Engineer: The target is a DUF899 domain-containing protein from the Terrabacteria group.
Its sequence: MFGPSYDAGCPTCSSSADAVNGVLPHLNARDATMVYVSRAPLEKLLAYKRRMGWSFPWVSSASSEFNFDFSVSRTEEQTREAFKPMIDAGIPPIVDHLASASGTDVVGYLSEGPGFSTFVHDDGAIYHAYSTTARGLEFLMGYYPILDRAPKGRDEADSPFWLRRHDEYAQRAK
Our starting 64-residue minibinder: MTDDERVLAMLRAVAALIREESRSVLLVHNGPAARSLLADESGEPVEVEIGGDRWVFNDPRYRH

Co-folded model of the target and the binder:
Amino acid sequence: MFGPSYDAGCPTCSSSADAVNGVLPHLNARDATMVYVSRAPLEKLLAYKRRMGWSFPWVSSASSEFNFDFSVSRTEEQTREAFKPMIDAGIPPIVDHLASASGTDVVGYLSEGPGFSTFVHDDGAIYHAYSTTARGLEFLMGYYPILDRAPKGRDEADSPFWLRRHDEYAQRAK
Amino acid sequence: MTDDERVLAMLRAVAALIREESRSVLLVHNGPAARSLLADESGEPVEVEIGGDRWVFNDPRYRH
Repeated sequence: MFGPSYDAGCPTCSSSADAVNGVLPHLNARDATMVYVSRAPLEKLLAYKRRMGWSFPWVSSASSEFNFDFSVSRTEEQTREAFKPMIDAGIPPIVDHLASASGTDVVGYLSEGPGFSTFVHDDGAIYHAYSTTARGLEFLMGYYPILDRAPKGRDEADSPFWLRRHDEYAQRAK
Repeated sequence: MTDDERVLAMLRAVAALIREESRSVLLVHNGPAARSLLADESGEPVEVEIGGDRWVFNDPRYRH
């Protein structure tokens, strides 16, 4: 969501955080805690969390090896190598849009690939239950199944260029 | 750092979060699935000790 070169959280990741923020008490009532981890300095994360009005715990790994210890947090050179076919073929417009909206370049944006993993402690052991990455996180975007039942549906073409941070949509007249 | 080393460091961070918060931790992070790096292709449960903690992958009780 919020990489070290970002000026603000990714608009797409921010929209999914909006969708899950209100469910946290229900998750906690079932003995589950949702936590966000990002590589930006803690001060930036806390300022953005206040701006967005979120209540989930959000930890920074800027001064630790935490995010570098994840296999998709990459240096600039590792990112260029991993995404070379996309870079050579031309950057998709949605990637350019999201990188610019986050205040970073394309390489800085691609280095922060998203993931979701679940674990449970039981009888003195930690069990891995589930992991997914990238588009596998779409289930966190609870507004999409709602839009699928609306008269216009998602009303988007091939990519979600319409997604904004919740305070950045044009104010509706009255 | 190798992919195995990255997965191990993520698992140690998860262990700390589990002790502080709840028995279940739902982590929104950067990275490939931990299962994809430590998964046994046989599909059998895998136990490993990491940082003094016992970790289990592919156990049918929790496998999703």
Where is the site?

Analyst: Mostly on the target's beta strands. The binder's first strand pairs with target T33–V37 on one side and G115–F119 on the other, its third strand pairs with target I126–H128, and its first helix lies across them. All structures and outcomes here are computed predictions, plausible but unverified by measurement.

Engineer: The first trial mutates the binder with R6Y+M10E+V56H. What happens?

Analyst: It ranks level with the start and is dropped. The pose shifts: in the first helix, Y6 reaches target R39, and position 10 trades target F70 for V37. H56 preserves the third strand's backbone pairing.

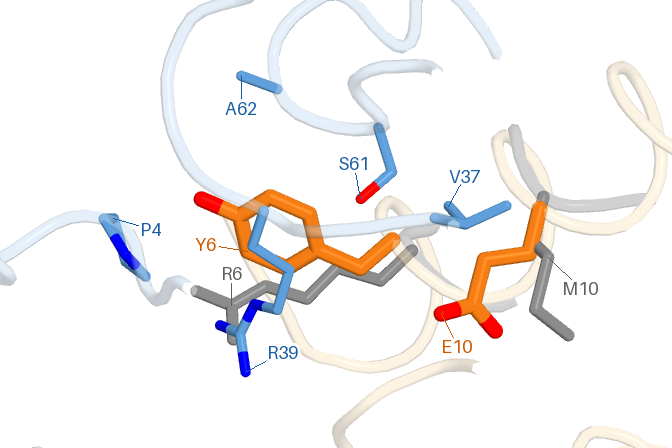
R6Y and M10E near target V37 and R39, with the old binder overlaid on the new pose (old side chains gray, new orange, target blue). The close-ups each come from a single predicted structure, whose polar contacts are dashed; the text goes by what most predictions agree on, which may be fewer bonds.

Engineer: And L27Y, in the first strand?

Analyst: It underperforms in silico. Binder L27 made a backbone hydrogen bond to target S117; tyrosine loses it as the pose shifts, and neighbouring V28 unpairs from target V37. The ring is probably too bulky here.

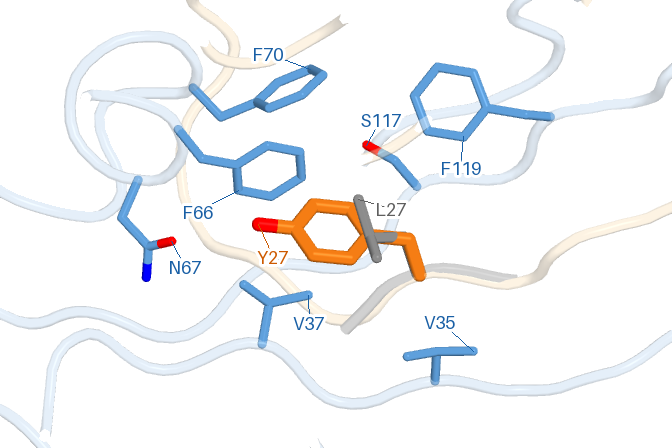
L27Y near target V35, S117 and F119.

Engineer: What about R6E+I18N?

Analyst: The ranking holds steady, so the start remains the current lead. In a shifted pose, helix residue 18 exchanges packing against target F119, H121 and I126 for a hydrogen bond to T33. E6 only grazes the target.

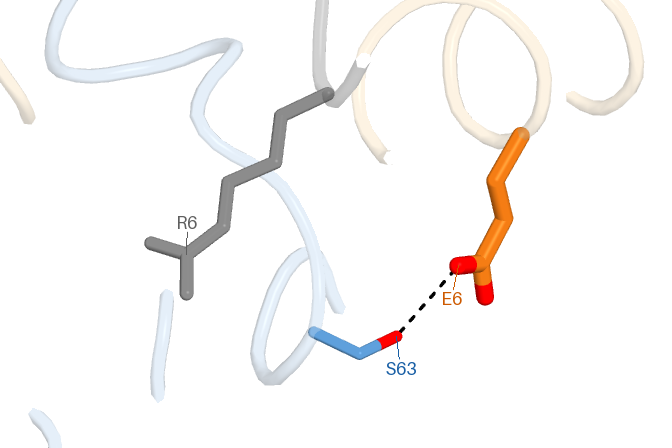
R6E near target S63, with the old binder overlaid on the new pose.

Engineer: How does M10A+H29F+Y62R fare?

Analyst: Far worse in rank, with no reliable placement. Binder M10 and H29 had touched target F70, while H29 and Y62 hydrogen-bonded to target S117 and D122 respectively. Any of these substitutions could be responsible.

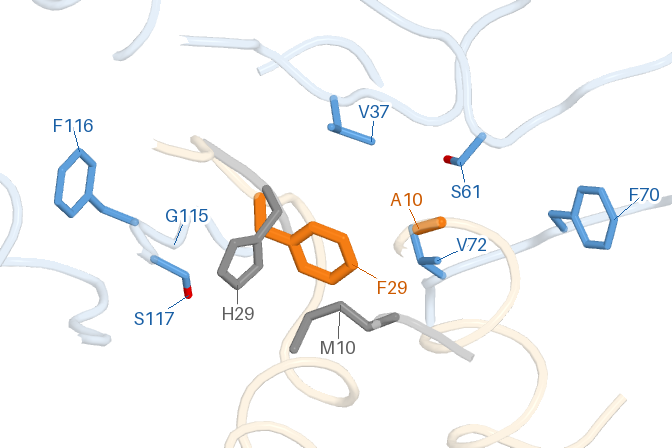
H29F and M10A near target F70 and S117.

Engineer: Next is R23K+W55E.

Analyst: It underperforms heavily in silico, and the pose becomes uncertain. Lysine keeps the loop's charge beside target D31, whereas glutamate replaces a ring resting on target F119 and I126. Putting charge on that hydrophobic patch is the likelier cause, though unproven.

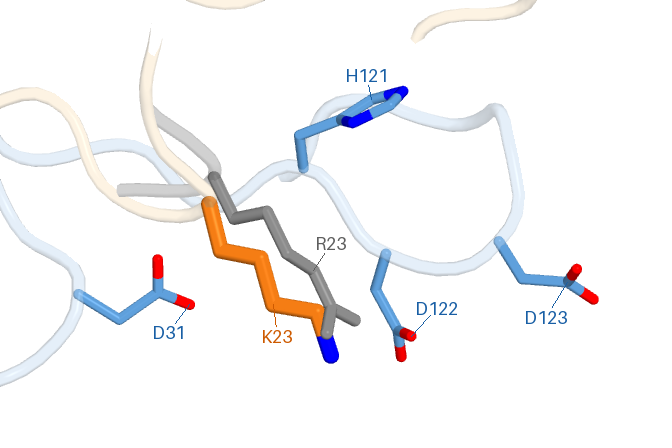
R23K near target D31, H121 and D122.

Engineer: What does L27V do?

Analyst: It ranks about the same and is not kept. Valine retains the backbone bond to target S117 and packs against V35, V37 and F119, but binder E21, L26 and V28 lose contacts, perhaps offsetting that.

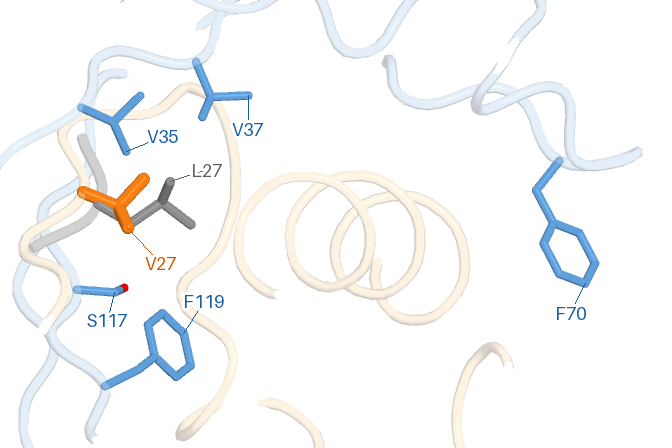
L27V near target V35, V37 and F119.

Engineer: And A9I+S24I?

Analyst: This pair outperforms the start in silico and becomes the current lead. Helix residue 9, previously without steady contact, now reaches target S61, F66 and F70. Strand residue 24 keeps its backbone pairing and adds target V120. Either isoleucine may help by burying hydrophobic surface.

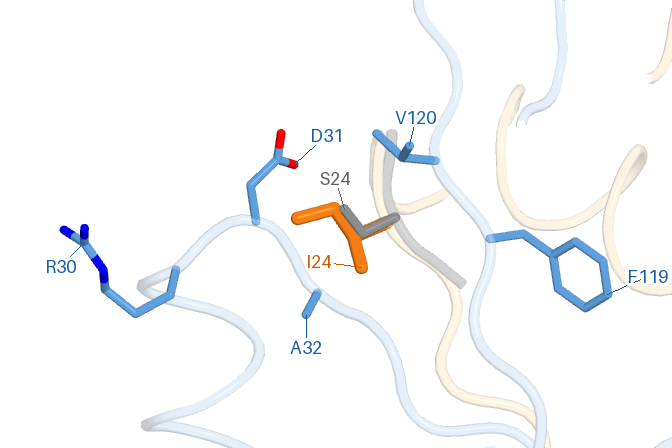
S24I near target A32 and V120.

Engineer: On that design, R6E+R23P+N30D?

Analyst: It ranks better, and all three carry forward. Binder R6 sat near the like-charged target R39; E6 forms a salt bridge there, a plausible benefit. P23 keeps the backbone bond to target H121 but gives up a salt bridge to D122. D30 replaces a hydrogen bond to target E112 with one to the target's M1 backbone, despite E112's nearby negative charge.

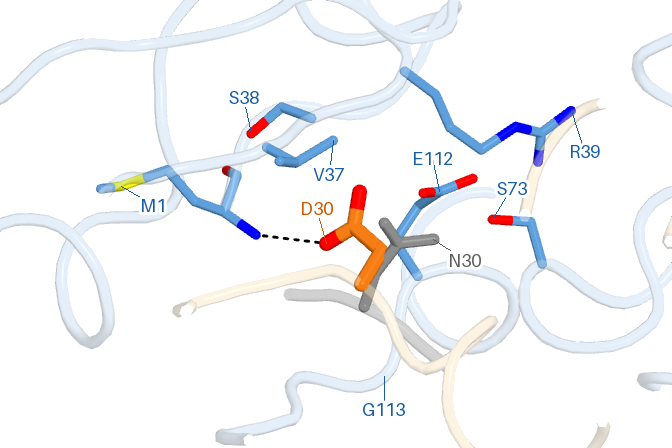
N30D near target M1, R39 and E112.

Engineer: How about L17R+L27F+L37Q?

Analyst: The combination ranks worse. R17 brings charge beside hydrophobic target V35, and Q37, in the second helix, has no steady contact. F27 keeps leucine's contacts and adds target F119, so touching that ring doesn't guarantee a gain. No single culprit is clear.

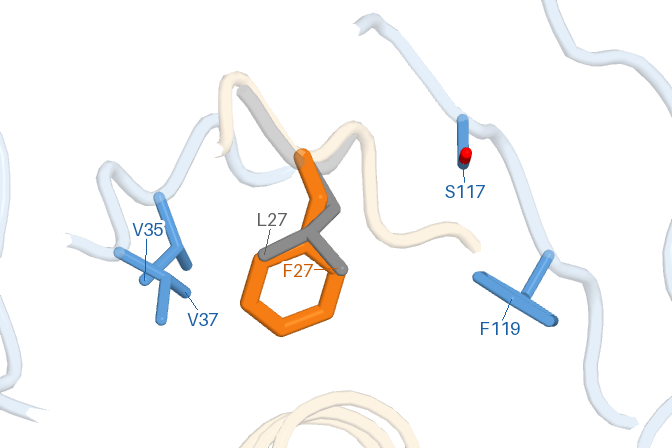
L27F near target V35, V37 and F119.

Engineer: Then T2D+E6A+V25L?

Analyst: It ties with the current lead, which stays. D2 is peripheral, and L25 keeps its backbone bond to target F119. A6 gives up the bridge to target R39, suggesting that it is dispensable or that new packing by binder I18 and L26 compensates.

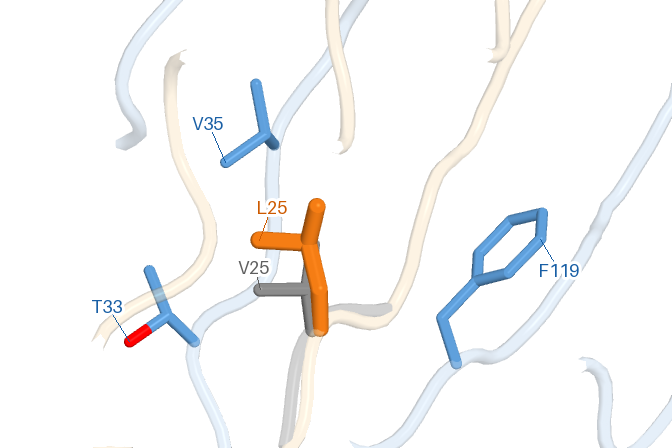
V25L near target T33, V35 and F119.

Engineer: What comes of A13G+L26M+R54G?

Analyst: It ranks far worse, without a dependable pose. Binder L26 had nestled against target M34, F116 and T118, and R54 against A125. Methionine may fit poorly, or the flexible glycines may weaken the first helix and third strand.

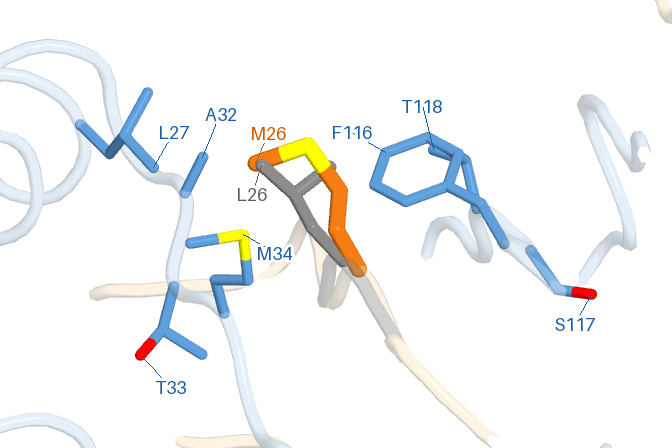
L26M near target M34, F116 and T118.

Engineer: And E6R+M10K?

Analyst: That underperforms the current lead in silico. Position 6 loses its salt bridge to target R39 and hydrogen bond to S61, and K10 hardly meets the target. Since a variant with A6 held level, repulsion from R39 or losing the hydrophobic methionine seems likelier than the missing bridge alone.

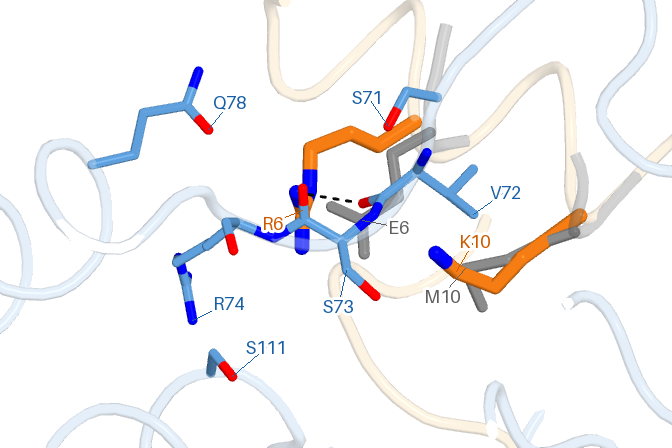
E6R and M10K near target S71, V72 and S73, with the old binder overlaid on the new pose.

Engineer: What about L27V+P32S?

Analyst: It ranks better and becomes the current lead. V27 adds target F119 to its packing with V35 and V37, and binder M10 reaches F119 too. Neither proline nor serine at 32 makes steady contact. Valine suits strands, but it was neutral alone earlier, so serine or the changed background may matter.

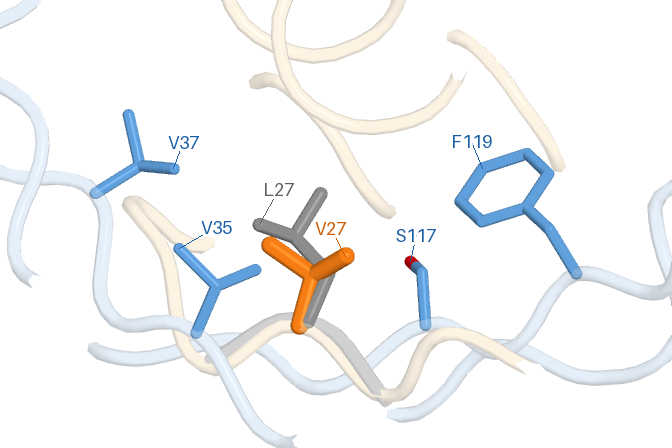
L27V near target V35, S117 and F119.

Engineer: How does L17A+V28E do?

Analyst: It underperforms in silico. Alanine largely withdraws from target T33 and V35, which L17 covered. E28 keeps the backbone pairing but loses target F116 and puts charge beside Y36. Both plausibly weaken hydrophobic packing.

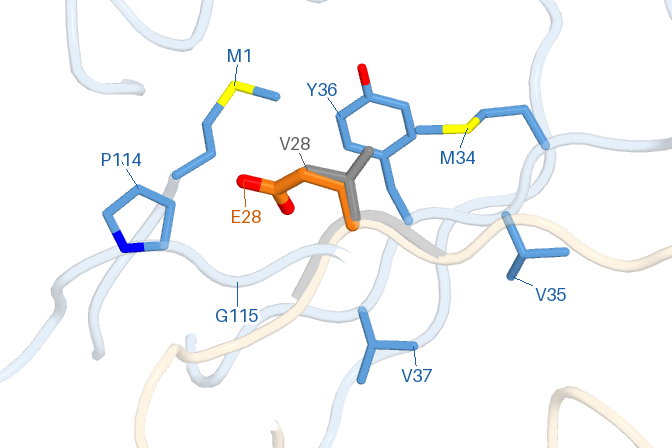
V28E near target V35, Y36 and V37.

Engineer: And E6Y by itself?

Analyst: It outperforms the current lead in silico and is kept. Glutamate bridged to target R39; tyrosine lies against V37, S38, R39 and S61 and hydrogen-bonds to the V37 backbone, while binder D3 takes over the bridge. That broader fit probably explains the gain. Y6 brought no net gain earlier, with different accompanying residues.

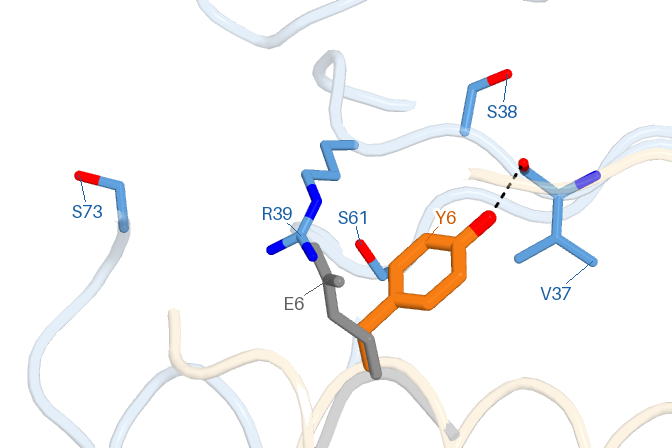
E6Y near target V37, S38, R39 and S61.

Engineer: Now I9A+H29F?

Analyst: This ranks far worse. A9 loses target F66. F29 keeps its packing and backbone pairing, but cannot make histidine's hydrogen bonds to target S117. Both trials containing H29F fall sharply, which casts suspicion on it, though neither isolates it.

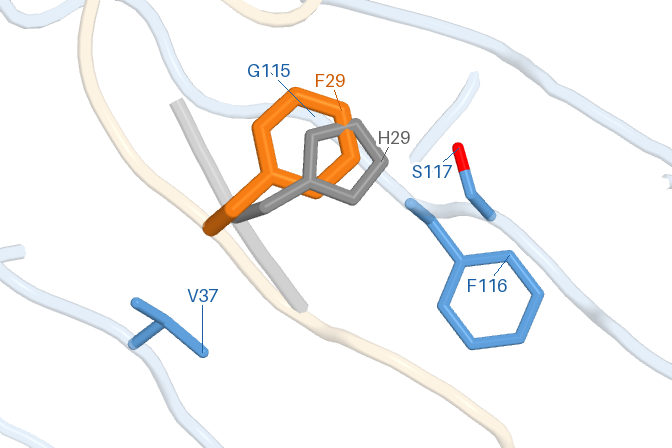
H29F near target G115, F116 and S117.

Engineer: What does R54I give?

Analyst: The rank is essentially unchanged, so arginine stays. Isoleucine loses a hydrogen bond to the target's D123 backbone but still packs against A125 and pairs with I126, suggesting that the lost bond matters little.

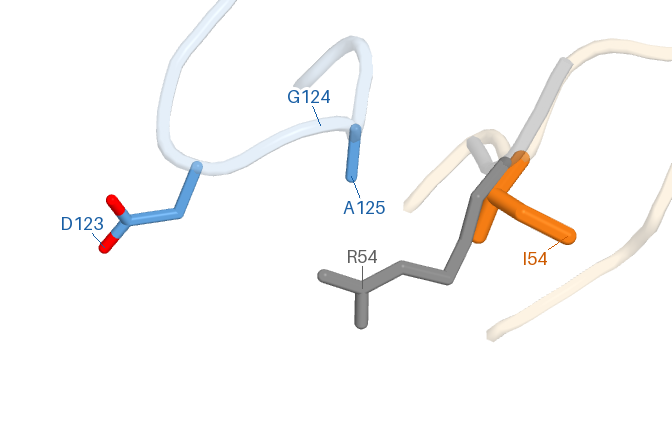
R54I near target D123 and A125.

Engineer: Which design is best overall?

Analyst: The one from the E6Y trial. It ranks far better than the start, with a confidently predicted interface, and carries R6Y+A9I+R23P+S24I+L27V+N30D+P32S.
Its sequence: MTDDEYVLIMLRAVAALIREESPIVLVVHDGSAARSLLADESGEPVEVEIGGDRWVFNDPRYRH

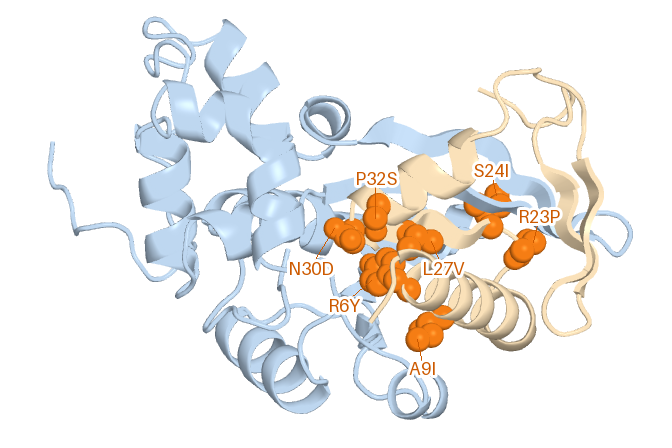
The final complex, target pale blue and binder pale orange, with side chains that differ from the start as orange spheres.

Engineer: So what does this target want from a binder?

Analyst: The predictions favor continuous backbone pairing through binder residues 24–29 and 54–56, surrounded by fitted hydrophobic side chains. In the first strand, that means I24 by target V120, L26 and V28 against target F116, and a compact aliphatic residue at 27. Histidine at 29 supplies hydrogen bonds to target S117, and W55 covers target F119 and I126.

On the first helix, the clearest single gain is tyrosine at 6, beside target V37 and R39. Hydrophobic residues at 9, 10 and 17 accompany it, with acidic D3 and D30 near target R39. Binder positions 25, 54 and 56 appear more tolerant.

The predictions disfavor tyrosine at 27. With less certainty, because these came in combinations, they also argue against phenylalanine at 27 or 29, positive charge at 6 and 10, charge at 17, 28 or 55, and glycine within the helix or strands.